Target, a GNAT family acetyltransferase from Bacillales: MGKDPAGRVQTKSKTVNFNNADFFMVRREAVFMGFIALNWGFSTTKGQPFLRIQDLYVLPQFRKKGIAKLLVDKAIEVARQNNANRLQLNTGTNNESARSLYKTLGFEWFPEKVIYMYFLC

Starting binder, a 121-residue nanobody: QVQLQESGGGLVQPGGSLRLSCAASGRTISEYISSWFRQAPGKEREFVAVASRSGKKKFYADSVQGRFTVSRDDAKNTVYLQMNSLKPEDTAVYYCAISEFPGVGPDDEYWGQGTQVTVSS

Structure prediction before any mutation:
Amino acid sequence: MGKDPAGRVQTKSKTVNFNNADFFMVRREAVFMGFIALNWGFSTTKGQPFLRIQDLYVLPQFRKKGIAKLLVDKAIEVARQNNANRLQLNTGTNNESARSLYKTLGFEWFPEKVIYMYFLC
Amino acid sequence: QVQLQESGGGLVQPGGSLRLSCAASGRTISEYISSWFRQAPGKEREFVAVASRSGKKKFYADSVQGRFTVSRDDAKNTVYLQMNSLKPEDTAVYYCAISEFPGVGPDDEYWGQGTQVTVSS
């Protein structure tokens, strides 16, 4: 299946620090199956945009049926169409299902990098 | 130990409203994809609603679209399901769940014990 009937929702926030976001879902015959949320950033090192997967969710009854791959493939397509240099994500160290999925889809693990956050609210 | 506790169920007349609560402990709910499911006697558990980790994007089963709203209160670490215009067909045990991003498998996915909602004429 090269197409899905899901509609695309694009959310754009206008503030000093907000990102462009893109949302895609898979729906078949009015049945919601899953969604992906994407955030855009810019790589000053590469001089190109990059795309981050913010959320990826597949309903339990539709897991292991290629829905997550379909959503990630759409994200890759969007990244390529916008000349992004990479697609990236963070996941929990204990989320073995997710880590296995991303490995199978060709994502590279960067074990020497950690994330620090400074919360403003 | 992660625990989810639903509350707010009960008996209500058709056309009425209820708000279900799902209080979480052991995990910060804003870091998870939040969802609601329901199961009527003799039927399989079915999807009701899901919200992205940011809470900005929400998806609903067609049968509840426009009548139910998922939300959360991060200060109380609680997810809500506002159910309006209730119908006898909404009678079920309602379960909340949280899924670590990405929600594509059972790892780091947690389910509550359920709360009964009965809509009777």

The site ran across target strands bearing F23, M25, F32, F35 and Q54 to V58, and on to the loops and helices around R63, T91 and S97. The nanobody's CDR2 and nearby framework covered the aromatic residues, CDR1 touched D55 and Y57, and CDR3 reached in beside L56. Residues are numbered sequentially along each chain, with no antibody scheme.

All structures and effects on binding described here were computed, and none was measured. Each variant was built from the baseline, the best design up to that point, and compared with it.

## Variant 1: F101L and E109G

With F101L and E109G in CDR3, predicted binding held steady. The binder's F101 had rested against target I53 to L56, L89 and N90. Leucine gave up that packing and kept only the backbone hydrogen bond to T91. Glycine at 109 lost the salt bridge to target R63, but the binder's neighboring D108 took it over, which may have cushioned the change. Neither mutation was kept.

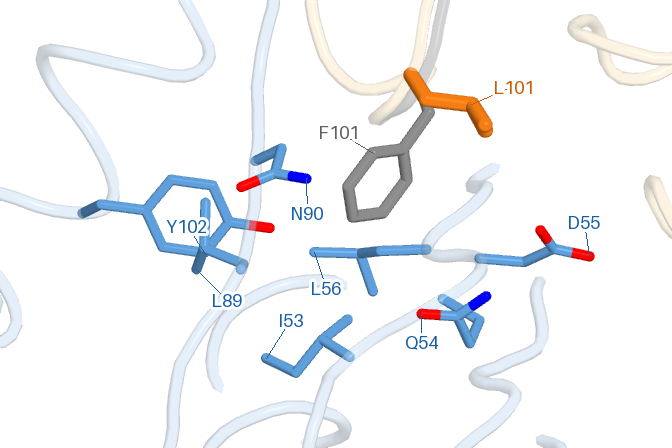
F101L beside target I53 to L56, L89 and N90, with the old side chain in gray, the new one in orange and target residues in blue. Throughout, dashed lines are the polar contacts of just the one model drawn; the discussion ignores those that don't recur across predictions.

## Variant 2: V50W and S52Y

The computed effect of V50W and S52Y in CDR2 was strongly unfavorable. The binder's V50 had sat against target F32, F35 and Y57, and its S52 against F35. The variant could not be placed reliably on the target, so its contacts are unknown. Large rings may have lacked room where small side chains had fitted, though either mutation could have been responsible. Both were discarded.

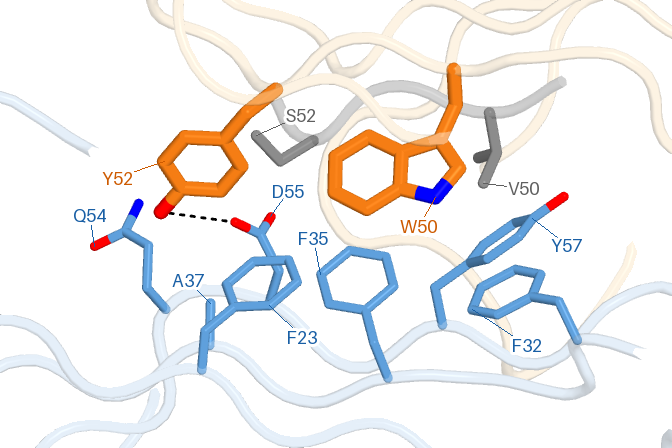
V50W and S52Y with target F32, F35 and Y57 among the surrounding residues.

## Variant 3: F101A

The F101A mutant looked like an improvement in predicted binding. Of the target residues the phenylalanine had packed against, alanine touched only D55. The binder shifted around it: P102 reached target I53 but left A98, I33 met F35, and R53 leaned on Q54, while G103 lost backbone hydrogen bonds to V58 and R63.

The contacts do not readily explain the gain. The smaller residue may have let CDR3 settle differently, and the ring's extensive packing was evidently dispensable. F101A entered the baseline.

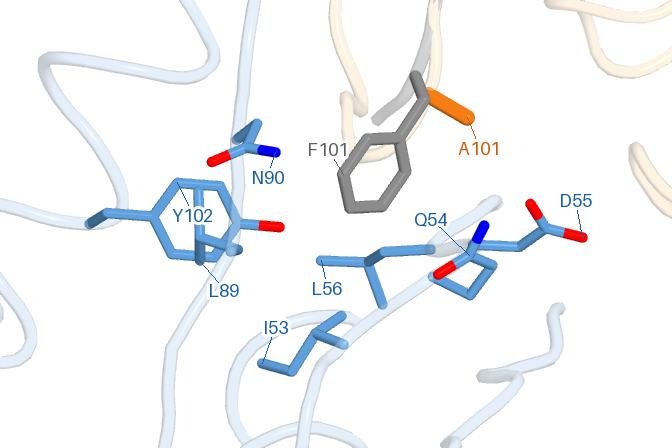
F101A with target I53 to L56, L89, N90 and Y102.

## Variant 4: G105Y and D107G

For G105Y with D107G, predicted affinity stayed level. The binder's G105 had only grazed target R63 and S97. Tyrosine there lay against target K64, S97 and L101 and made a backbone hydrogen bond to R63. Meanwhile, glycine at 107 gave up the aspartate's hydrogen bond to S97. A gain and a loss in CDR3 may have canceled, or neither may have mattered much. The baseline was unchanged.

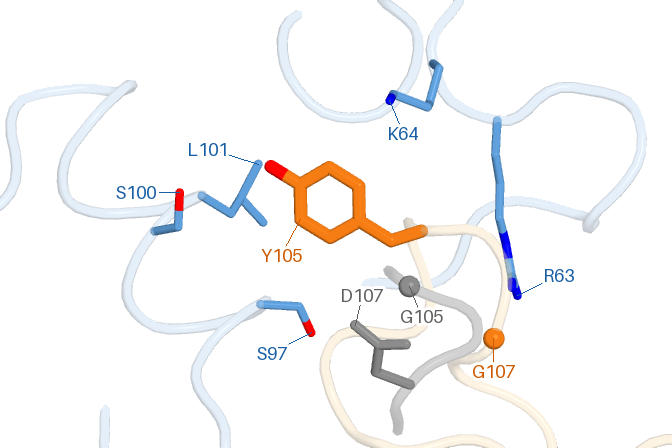
G105Y and D107G near target R63, K64, S97 and L101.

## Variant 5: K56I and A101W

The variant with K56I and A101W was modelled as neither a stronger nor a weaker binder. In CDR2, K56 had made no lasting contact, whereas isoleucine reached target F18. In CDR3, tryptophan exchanged the alanine's contact with target D55 for a backbone hydrogen bond to N95, and the adjacent P102 moved from target I53 and L89 toward A98. Position 101 could thus accommodate a large ring, at least alongside K56I. Neither mutation was carried forward.

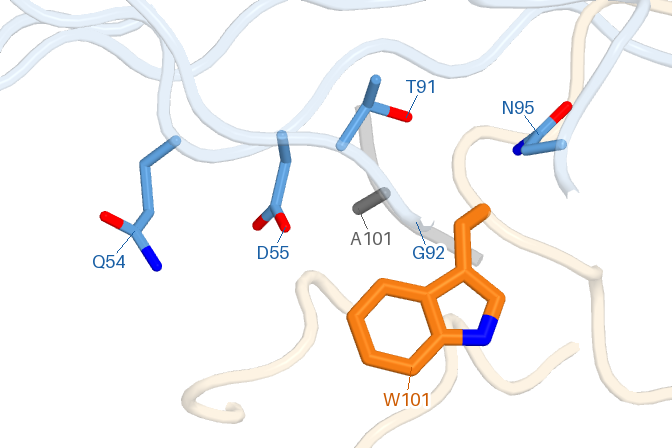
A101W with target Q54, D55, T91, G92 and N95.

## Variant 6: E100F and V104Q

After E100F and V104Q in CDR3, binding was about the same by prediction. The binder's E100 had brushed target G92 and N95, and phenylalanine packed against T91 and G92. Glutamine at 104 still touched target L101 but left L56, and it lay against R63 without the valine's backbone hydrogen bond. New packing at one position may have offset lost hydrophobic contact at the other. Both were set aside.

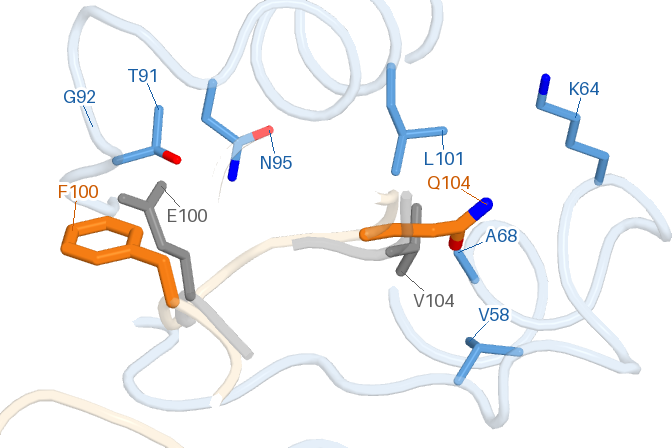
E100F and V104Q with target V58, A68, T91, G92, N95 and L101.

## Variant 7: R53Y and F59R

R53Y and F59R in CDR2 had a strongly unfavorable predicted effect. Tyrosine at 53 kept the backbone hydrogen bond to target D55, but lost the arginine's salt bridge to that residue and its hydrogen bond to the Q54 backbone. The binder's F59 had nestled against target M25, F32 and F35. Arginine there lost F35, picked up F23 and brought a positive charge close to target K12.

Removing a charge pair and placing a charge on a hydrophobic patch near a lysine are both plausible costs, and this variant could not separate them. Neither mutation was kept.

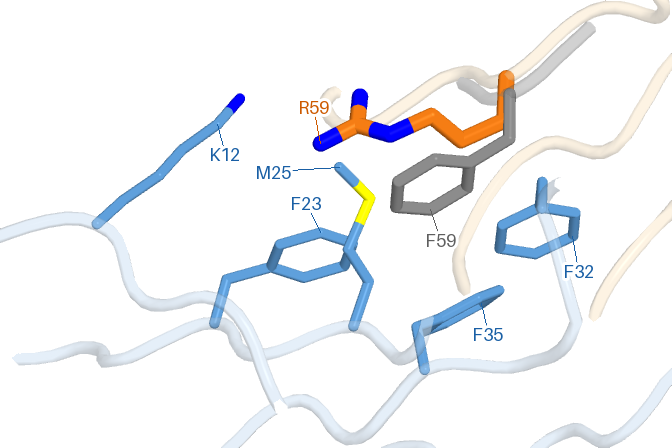
F59R with target K12, F23, M25, F32 and F35.

## Variant 8: D107E

D107E alone looked like a wash for predicted binding. Glutamate preserved the aspartate's hydrogen bond to target S97, and its extra methylene let it rest against N94 and N95 as well. Either acid appeared to suit this polar end of the helix, and the baseline kept aspartate.

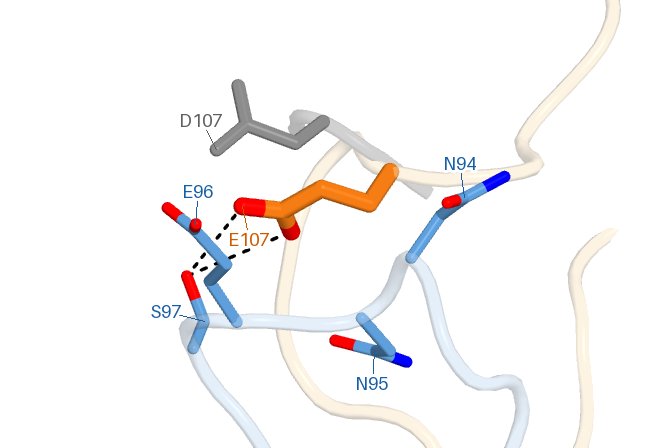
D107E beside target N94, N95, E96 and S97.

## Variant 9: V104L

With V104L, computed affinity stayed where it was. Valine had packed against target L56 and L101 and made a backbone hydrogen bond to R63. Leucine kept L56 and traded the others for V58 and A98, while the binder's P102 slid from target I53, L89 and T91 toward N95 and A98. The result suggests an exchange of comparable contacts, and the mutation was not adopted here.

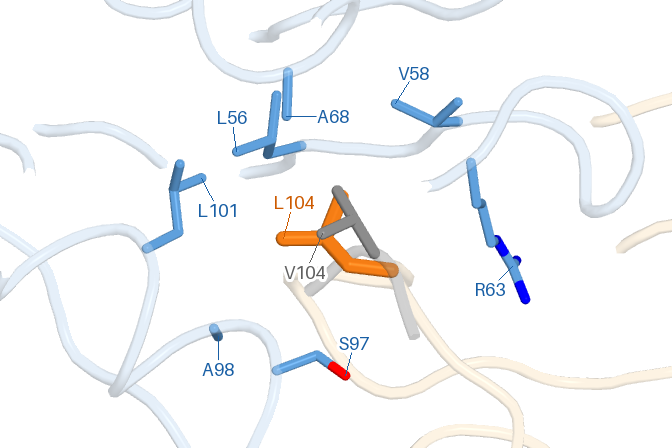
V104L among target L56, V58, R63, A98 and L101.

## Variant 10: S52F and K57E

The variant carrying S52F and K57E in CDR2 was predicted to be the weaker binder. Phenylalanine at 52 touched target F35, as serine already had, and found no new partner. The binder's K57 had lain against target F23, probably through the hydrocarbon part of its side chain. Glutamate lost that contact and only skimmed target K14. A shorter, acidic residue may suit the aromatic surface poorly, although crowding at 52 could also have contributed. Both were discarded.

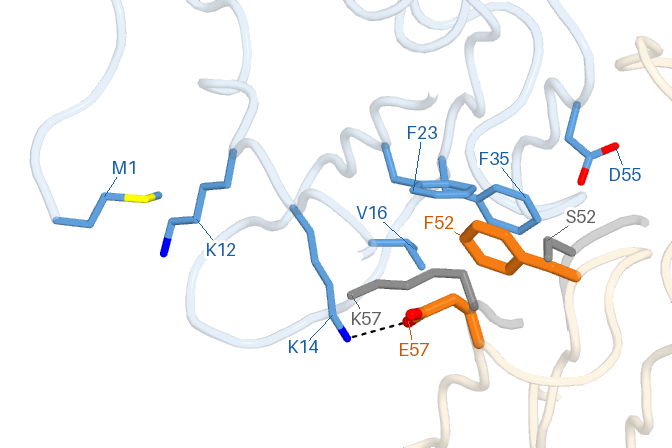
S52F and K57E with target K14, F23 and F35.

## Variant 11: P102A and D107E

With P102A and D107E, predicted binding rose. The binder's proline had packed against target I53, L56, L89 and Y102. Alanine shed that packing, kept the backbone hydrogen bond to T91 and added one to Y102. The binder's A101 now paired backbone to backbone with target L56, in place of G103. Glutamate at 107 hydrogen-bonded to both the side chain and backbone of target S97, and also engaged N95.

Because D107E alone had been neutral on the same baseline, the gain probably depended on P102A, by itself or together with the glutamate. Removing proline frees a backbone NH and relaxes the loop, which may have allowed a better fit. Both mutations joined the baseline.

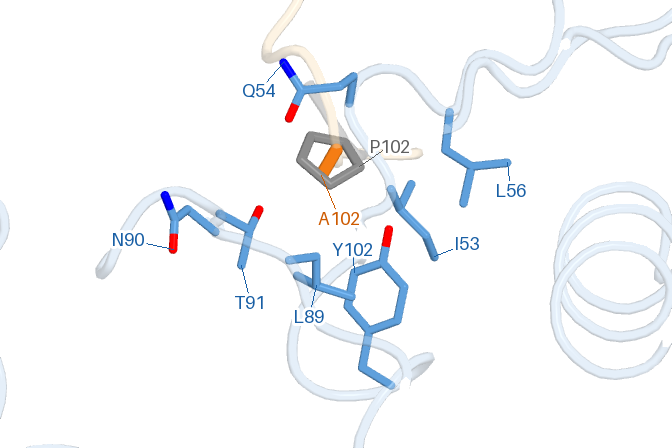
P102A with target I53, L56, L89, T91 and Y102.

## Variant 12: K57L and V104L

The modelled effect of K57L and V104L was favorable. Leucine at binder position 57 kept the lysine's contact with target F23 and added F35, putting an uncharged side chain against both rings. Leucine at 104 retained target L56 and A68, and swapped L101 for V58 and A98. Elsewhere in the binder, F59 reached target F23 and E100 hydrogen-bonded to T91, while D62 lost its salt bridge to R27.

The earlier neutral result for V104L points toward K57L, but CDR3 had changed since then, so the credit remains uncertain. Both mutations were carried forward.

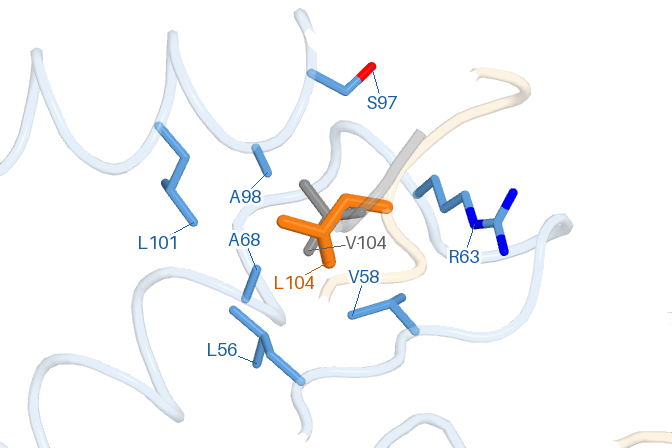
V104L with target L56, V58, A68, A98 and L101.

## Variant 13: I33Y and E107H

The mutant with I33Y and E107H looked like a large step backward in predicted binding. In CDR1, tyrosine kept the isoleucine's contacts with target D55 and Y57, adding F35 and a hydrogen bond to the L56 backbone. However, the binder's V50, R53 and S99 lost packing against F35, D55 and Y57, respectively. Histidine at 107 abandoned the glutamate's contacts with target N94 to S97, though the binder's D108 picked up S97. The tyrosine may have displaced its neighbors, or the missing glutamate may have loosened CDR3. Neither was kept.

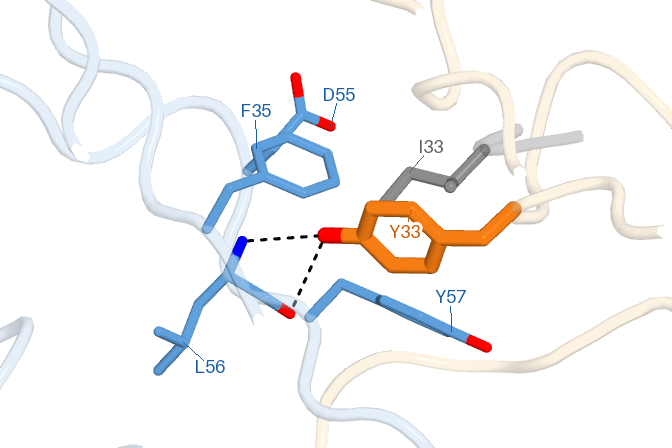
I33Y with target F35, D55, L56 and Y57.

## Variant 14: V50F and A101Y

For V50F with A101Y, predicted affinity fell sharply. Phenylalanine at 50 still touched target F35 and Y57 but lost F32. Tyrosine at 101 lay against target N90, T91 and G92, giving up the alanine's backbone pairing with L56, and the binder's E100 lost its hold on T91.

Both variants with a ring at position 50 fared badly, which suggests limited space, although neither tested it alone. Position 101 had tolerated tryptophan in an earlier loop, so size alone cannot account for any harm there. Both mutations were discarded.

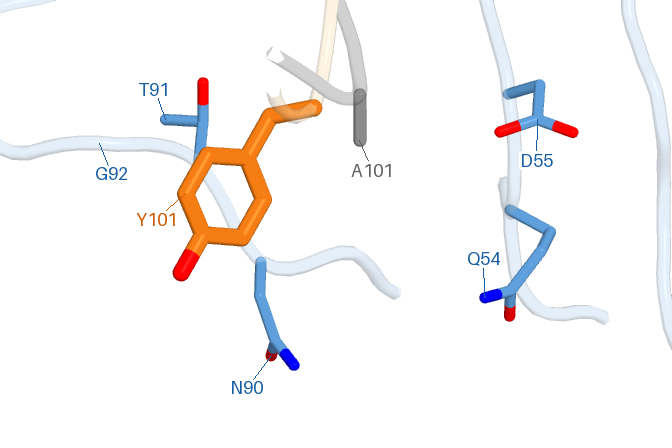
A101Y with target Q54, D55, N90, T91 and G92.

## Variant 15: I33K

The I33K variant was computed to be a much weaker binder. Lysine kept the isoleucine's contacts with target D55 and Y57, added F35 and formed a salt bridge to D55. At the same time, the binder's S99 came off target Y57 and its E100 came off T91.

The salt bridge may not have repaid the cost of burying a charge beside aromatic rings and near the binder's R53. Since tyrosine here also coincided with S99 leaving Y57, longer side chains may simply disturb this spot. The mutation was not adopted.

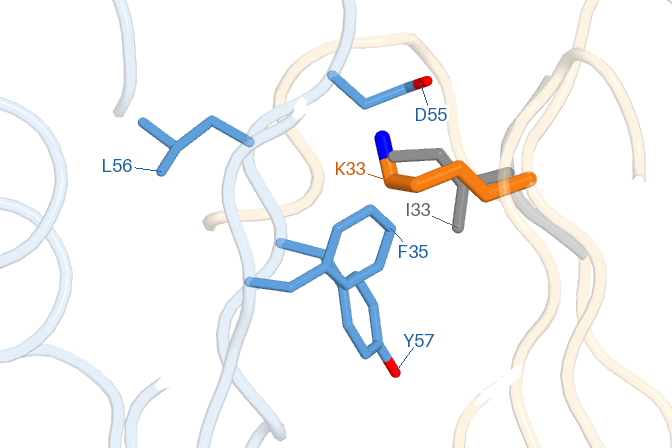
I33K with target F35, D55, L56 and Y57.

## The resulting design

The best design was variant 12, carrying K57L, F101A, P102A, V104L and D107E. Its predicted binding was far better than that of the starting nanobody, and its interface was modelled with confidence.

Its sequence: QVQLQESGGGLVQPGGSLRLSCAASGRTISEYISSWFRQAPGKEREFVAVASRSGKLKFYADSVQGRFTVSRDDAKNTVYLQMNSLKPEDTAVYYCAISEAAGLGPEDEYWGQGTQVTVSS

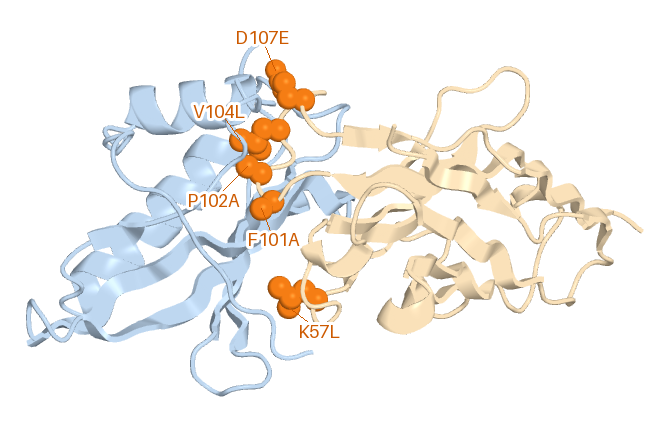
The whole final complex, with the target in pale blue, the binder in pale orange and the side chains that differ from the start as orange spheres.

## What this target wants

The predictions favored hydrophobic cover for target F23, M25, F32, F35 and Y57, supplied by the binder's I33, V50, L57 and F59, with small S52 between them. Framework F37 and F47 extended that cover to target L59 but were never varied. Target D55 was paired with the binder's R53 throughout the successive baselines.

In CDR3, the predictions favored alanine at 101 and 102, with the backbone of A101 and G103 bonding to the target strand at L56 and V58. An aliphatic residue at 104 suited the hydrophobic surface around target L56, V58, A68 and A98. The binder's E100 and E107 met the polar stretch from T91 to S97, and E109 paired with R63, although an earlier variant lost that pairing without a clear penalty.

The clearest change to avoid was lysine at binder position 33. With less certainty, because they came in paired mutations, the predictions also disfavored rings at 33, 50 and 52, glutamate at 57, arginine at 59 and the loss of R53. Extra contacts alone were a poor guide, and side chains that left their neighbors' contacts intact appeared the safer choice on the aromatic face.